The target was a DUF1801 domain-containing protein from an unclassified Arthrobacter: MADYNRHREVDAYLEVLPDWQHAIGEQLRDLIHEAEPEIVETIKRRTQPYFVLDGNVCALLAAKDHINLFLYDGAIVPDPDNIITSGHENKTARTITFHQHDLIPRAPLTAMLRQIAANNRAGGWRKIKGAG

The starting design was a 91-residue minibinder: MKNKNMNPYQYEQIKKKFRNVKSKAGKDLLRELYEMYEEGNSKEEKAKVIYEYEEEKAEDEDEREELMDLEMVFNTFGDDIFEVLSEVLKE

The predicted pose of the binder on its target:
């Protein structure tokens, strides 16, 4: 099997993208499940891939010349390698933008995804942010 | 300005997203962003308004998620969304 349960509509979303975005999307998809095997794929807002564990972890949205990974509650997660590309003034969400030929920063992204999932299991960002 | 970051398929998907905004806060946000775009406000000024809606206008988590989805769309497509939005708002 794929090492995780693949959602058919996530497959469909990625399959209609240009090859380079499809490849980045599949690599991100694999990394997300590697970071936390209990993450579940779903479709929200009709067609958009979301990755969830006790709340949203991240989502994918492709434009013509880039694909974005939207990190829910990424603001309270350490980013020592500075892989976040935008959203720094938002109190909760962060975005990583991938263009053609960009490499996925696998180790630091895995660490961020693990922390977001752990925060969700602990009761979500509101519980953690209130303590800080 | 023509949509340079959307192919026709993406244009239609974003149009459907805007038509399916359900919360009052989400609908109000879209109208406010369109007004700001017409007035020449910067991308940064518009983003700040989105963050304020997420923090101050969402009455529950479902509304917050809808507003965050709109943030994601704006982050991804920038001002290209406003051609789509003008079409939806004229309906």
């Amino acid at each position: 099997m794929a090492d995780y349960n693949r959602h058919r509509e996530v497959d469909a979303y990625l399959e209609v993208l240009p090859d380079w975005q499809h490849a980045i999307g599949e690599q991100l998809r694999d990394l997300i499940h590697e970071a936390e095997p209990e993450i579940v794929e779903t479709i929200k807002r009709r067609t958009q891939p979301y990755f969830v564990l006790d709340g949203n972890v991240c989502a994918l949205l492709a434009a013509k010349d880039h694909i974005n990974l939207f990190l829910y509650d990424g603001a309270i997660v350490p980013d020592p390698d500075n892989i976040i590309t935008s959203g720094h003034e938002n109190k909760t969400a962060r975005t990583i933008t991938f263009h053609q030929h960009d490499l996925i920063p696998r180790a630091p992204l895995t660490a961020m995804l693990r922390q977001i999932a752990a925060n969700n299991r602990a009761g979500g960002w509101r519980k953690i942010k209130g303590a800080g | 300005m023509k949509n340079k970051n959307m192919n026709p398929y993406q244009y239609e998907q974003i149009k459907k997203k805007f038509r399916n905004v359900k919360s009052k806060a989400g609908k109000d946000l879209l109208r406010e962003l369109y007004e700001m775009y017409e007035e020449g406000n910067s991308k940064e000024e518009k983003a700040k308004v989105i963050y304020e809606y997420e923090e101050e206008k969402a009455e529950d988590e479902d509304e917050r998620e809808e507003l965050m989805d709109l943030e994601m769309v704006f982050n991804t497509f920038g001002d290209d969304i406003f051609e789509v939005l003008s079409e939806v708002l004229k309906e």

All structures and changes in binding described here were computed, and none was confirmed by experiment. The site on the target was a set of strands presenting Y50, A59, L61 and F70, bordered by a basic stretch (K44, R45, R46) and a polar loop (E89, N90, K91). The binder laid helix 4 across the strands, helix 1 near the basic stretch and helix 3 against the polar loop. Each round made one change to the best design so far, called the parent.

The first round tried E54D in helix 3, where the binder's glutamate hydrogen-bonded to target N90. The predicted binding outlook was strongly negative, and the variant could not be placed reliably on the target. Aspartate keeps the charge but is one methylene shorter, so it may have been unable to reach N90.

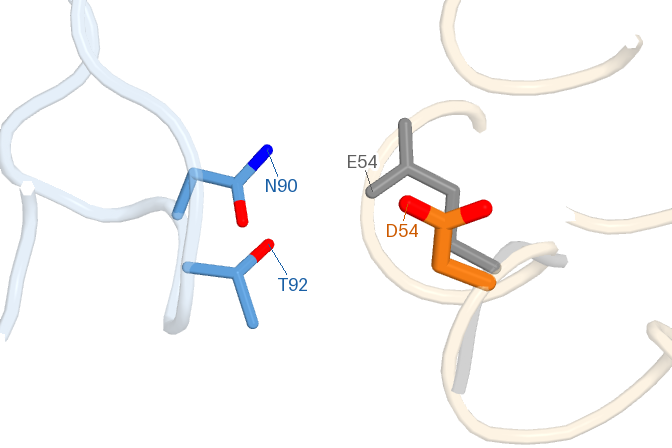
E54D overlaid on the parent's pose near target N90 and T92, with the old side chain gray, the new one orange and target residues blue. Dashes in these pictures mark polar contacts in a single prediction; only those that persist from model to model count as bonds in the text.

Next came E66R, at a helix 4 glutamate that only grazed target R45. Modelled binding deteriorated sharply. The new arginine put a positive charge close to R45, and binder Q10 lost its packing against target A63. Repulsion was the likely cause: a residue needs little direct contact for its charge to matter.

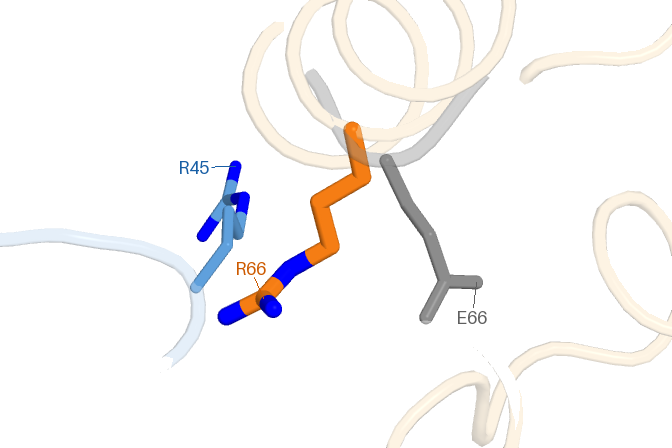
E66R beside target R45.

E65R changed the neighbouring glutamate, which formed salt bridges with target K44 and R45 and a hydrogen bond with N56. The substitution was predicted to reduce affinity greatly, and it yielded no trustworthy bound structure. Reversing the charge probably turned attraction to the basic stretch into repulsion.

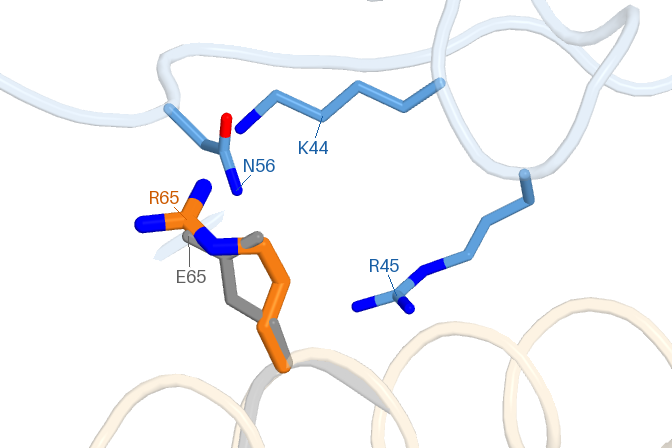
E65R overlaid on the parent's pose, with target K44, R45 and N56.

K4E altered the binder's N-terminal loop, where the lysine just brushed target K64. The variant's predicted engagement with the target remained steady. The glutamate made equally little contact, which suggests that opposite charges gain little unless they are positioned to pair. The parent was retained.

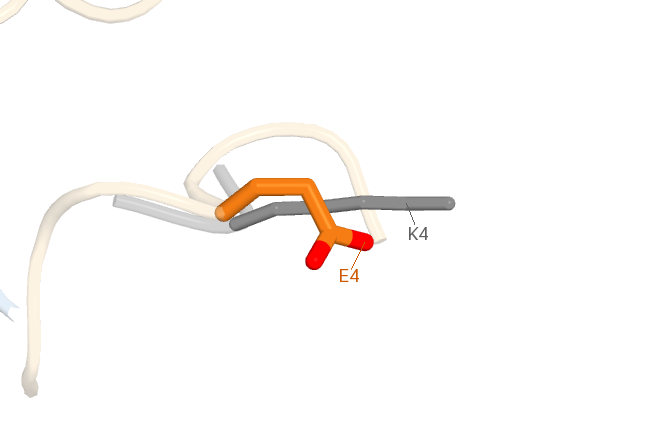
K4E, with no target residue near enough to draw.

Y51F removed the hydroxyl from a helix 3 tyrosine that rested against target E89 and N90. This binder was predicted to underperform the parent. Phenylalanine packed against the same residues, so the contacts did not explain the loss, although the result hinted that a polar tip was useful here.

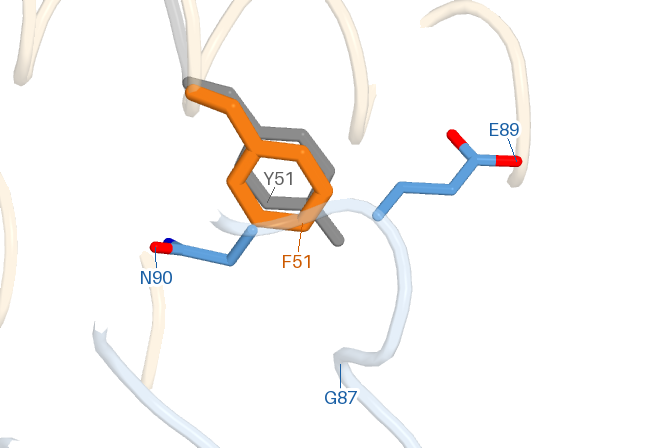
Y51F with target G87, E89 and N90.

M72H changed the middle of the interface, where the helix 4 methionine nestled among target Q48, Y50, A59, L61 and F70. Carrying it, the design was expected to be a far weaker binder than the parent, and no dependable complex emerged. A rigid, polar imidazole is probably a poor substitute for a flexible, nonpolar chain on this largely hydrophobic patch.

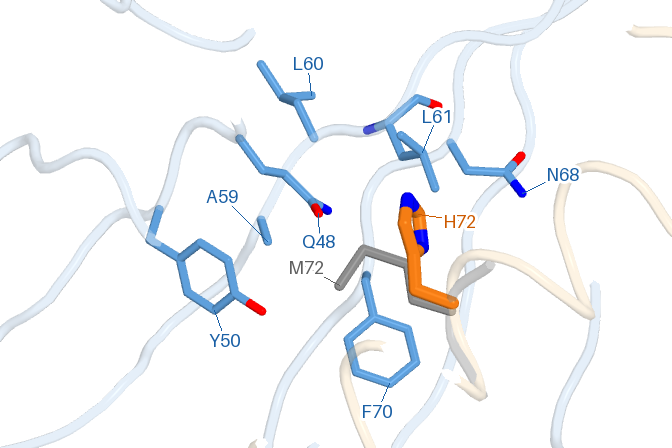
M72H overlaid on the parent's pose, among target residues including Q48, Y50, A59, L61 and F70.

K4D returned to the loop lysine at the fringe of target K64. The computed binding outlook was neutral, and the change was not kept. Like glutamate, aspartate scarcely met K64, so the length of the acid seemed unimportant.

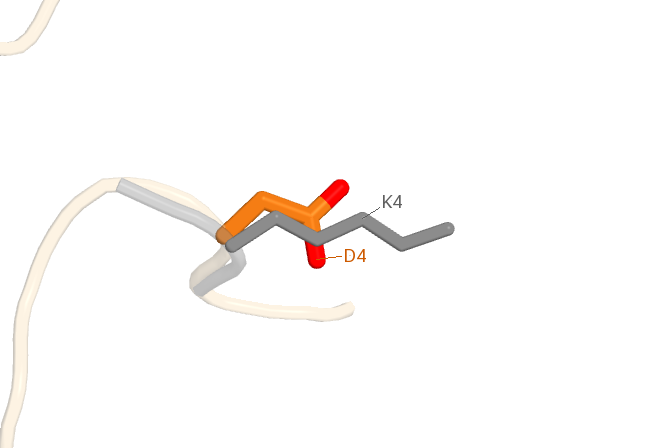
K4D, with no target residue within drawing range.

M72W put tryptophan in place of the binder's methionine on the patch around target L61 and F70. Predicted binding deteriorated severely, leaving the binder's placement uncertain. Tryptophan is hydrophobic but bulky and stiff. Taken with the histidine result, this suggested that the patch selects for shape as well as for nonpolar character.

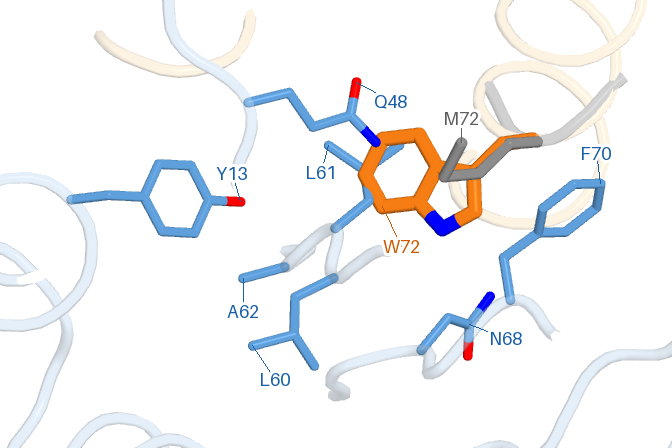
M72W overlaid on the parent's pose, among target residues including Q48, L61, N68 and F70.

V73P replaced a helix 4 valine that made only glancing contact with target L61. The substitution greatly reduced computed affinity, and there was no reliable complex to inspect. Proline lacks the backbone NH needed for helical hydrogen bonding, so it probably distorted the helix that presents binder M72, T76 and F77.

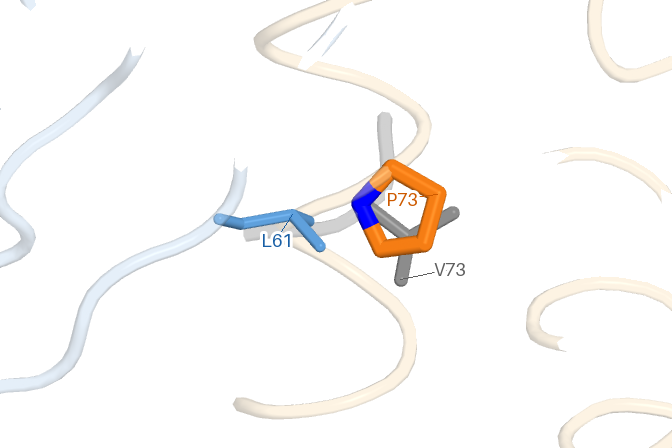
V73P overlaid on the parent's pose, beside target L61.

K4Q tried an uncharged amide in place of the lysine that skimmed target K64. Modelled engagement held steady, and glutamine stayed just as peripheral. With positive, negative and neutral side chains behaving alike, position 4 appeared to contribute little. The starting design was still the parent.

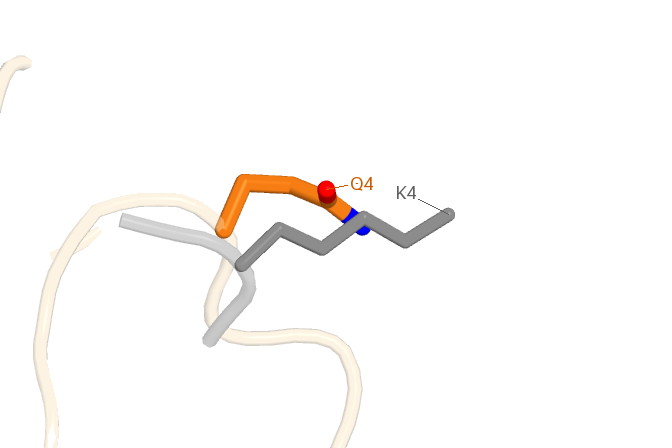
K4Q, with no target residue close enough to show.

K17F changed a helix 1 lysine that hydrogen-bonded to target Q48. The binder with K17F was predicted to outbind the parent, and it became the new parent. The phenylalanine gave up that bond and packed against target R45. In helix 4, binder D69 gained a salt bridge to R45 and packing against target Y50, and binder M68 reached target A93, while binder Q10 lost its packing against target A63. An aromatic ring can lie well along an arginine, and removing a positive charge beside the basic stretch may also have helped.

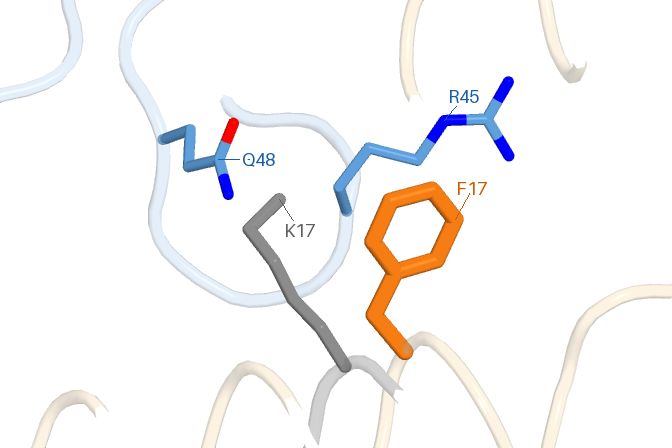
K17F with target R45 and Q48.

On that background, E65K replaced the helix 4 glutamate that was salt-bridged to target K44. Carrying it, the design was predicted to bind far more weakly than the parent, and no convincing bound arrangement was found. Lysine and arginine had now fared alike here, pointing to their shared positive charge as the likely problem.

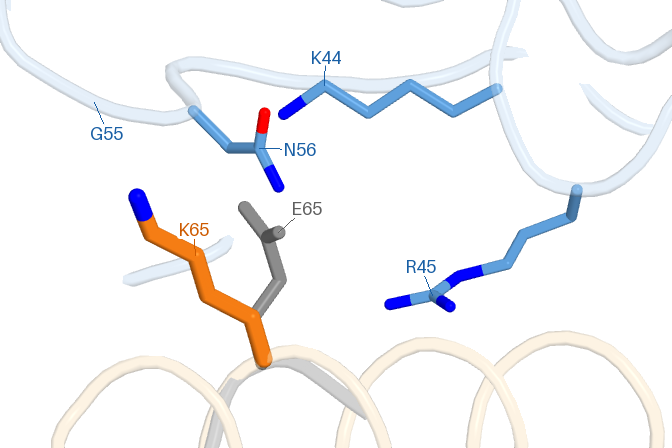
E65K overlaid on the parent's pose, with target K44, R45, G55 and N56.

K16E reversed the charge of a helix 1 lysine lying against target R46. The predicted binding outlook was positive, and the change joined K17F in the parent. Glutamate kept the packing and added a salt bridge to R46, plausibly replacing repulsion with attraction. Binder Q13 also gained a hydrogen bond to target T47, and binder E61 met target R126. In exchange, binder R64 lost a salt bridge to target D73, and binder M68 and M72 lost packing against target A93 and Y50, respectively.

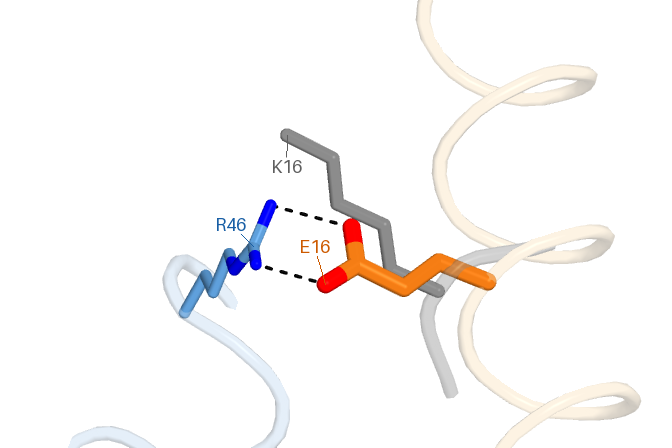
K16E beside target R46.

Y51K revisited the binder's tyrosine against target E89 and N90. The variant's predicted engagement faded, so it was set aside. Lysine kept the packing and formed a salt bridge with E89, and binder Q10 regained target A63. However, binder E16, K48 and E55 lost their salt bridges to target R46, E89 and K91, respectively. The new ion pair may have cost more in existing interactions than it supplied.

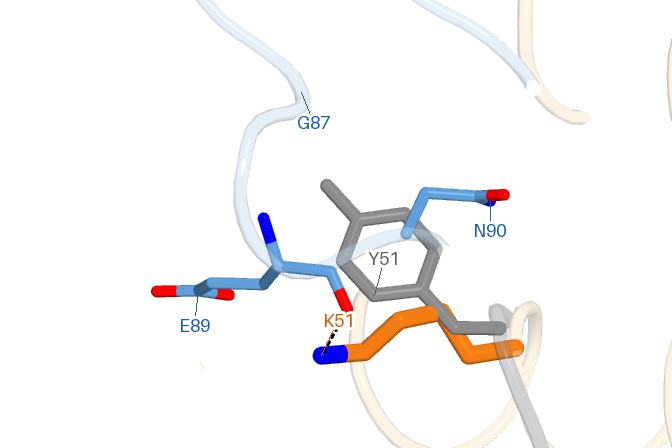
Y51K with target G87, E89 and N90.

E71R changed a helix 4 glutamate that leaned on target F70 and hydrogen-bonded to N90. This binder was computed to underperform the parent. Arginine preserved both contacts and added packing against N90, while binder E65 regained its salt bridge to target R45. Yet binder K48 lost its bridge to target E89, and binder M72 its packing against target Q48. Those losses elsewhere may have outweighed the gains.

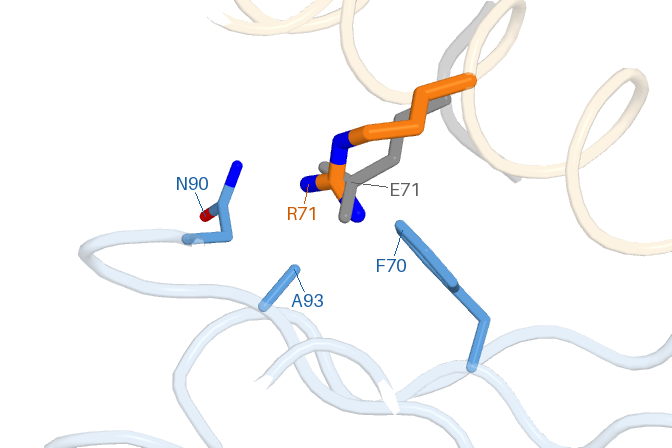
E71R with target F70, N90 and A93.

Y51E placed an acid where the binder's tyrosine met target E89 and N90. Carrying it, the design was expected to bind about as well as the parent, which was retained. Glutamate packed against target N90 and K91 instead. Binder Q10 gained contacts with target A63 and K64, while binder Q13, K48 and E61 lost interactions. Tyrosine and glutamate both end in oxygen, unlike phenylalanine and lysine, which offers a tentative explanation for the pattern at this position.

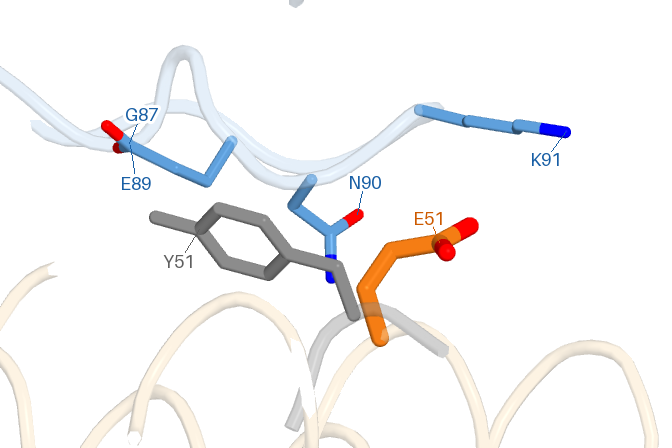
Y51E with target G87, E89, N90 and K91.

N5Y changed a binder loop residue whose backbone hydrogen-bonded to that of target K64. The substitution was neutral for predicted affinity and was not adopted. Tyrosine kept the backbone bond and added packing against target D65 and H66. Extra contact from a possibly mobile loop seemed to be worth little.

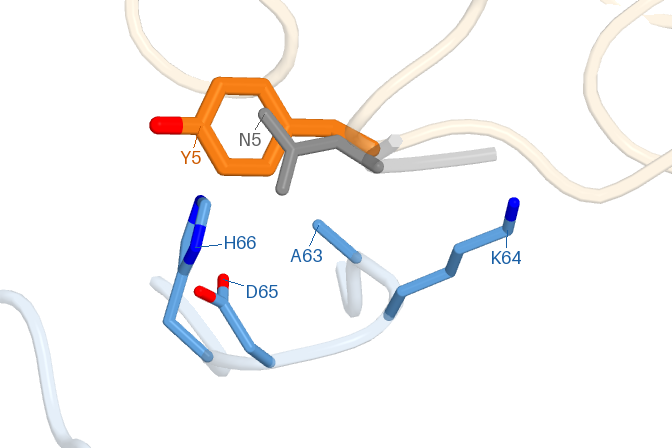
N5Y with target A63, K64, D65 and H66.

The best design overall was K16E+K17F, predicted to bind far better than the start and modelled with a confident interface: MKNKNMNPYQYEQIKEFFRNVKSKAGKDLLRELYEMYEEGNSKEEKAKVIYEYEEEKAEDEDEREELMDLEMVFNTFGDDIFEVLSEVLKE

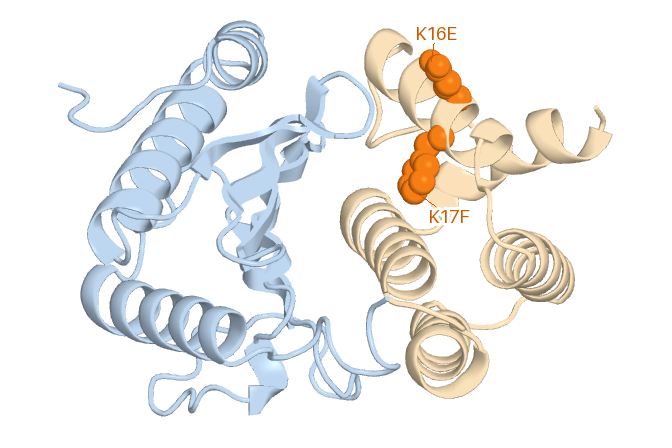
The final complex, with the target pale blue, the binder pale orange and the K16E+K17F side chains as orange spheres.

For this target, the predictions favored an unbroken helix 4 across the strands, with a flexible, nonpolar methionine at binder position 72 against target A59, L61 and F70. Binder M68 and F77 extended that packing, and D69, N75 and T76 supplied hydrogen bonds, although none of these was varied. Facing the target's basic stretch, the preferred binder residues were glutamates at 16, 65 and 66 and a phenylalanine at 17. Along the polar loop, they were glutamates at 54 and 71 and either tyrosine or glutamate at 51. Positions 4 and 5 tolerated the changes tried. The predictions argued against positive charge at binder positions 16, 17, 51, 65, 66 and 71, phenylalanine at 51, a shorter acid at 54, histidine or tryptophan at 72, and proline within helix 4.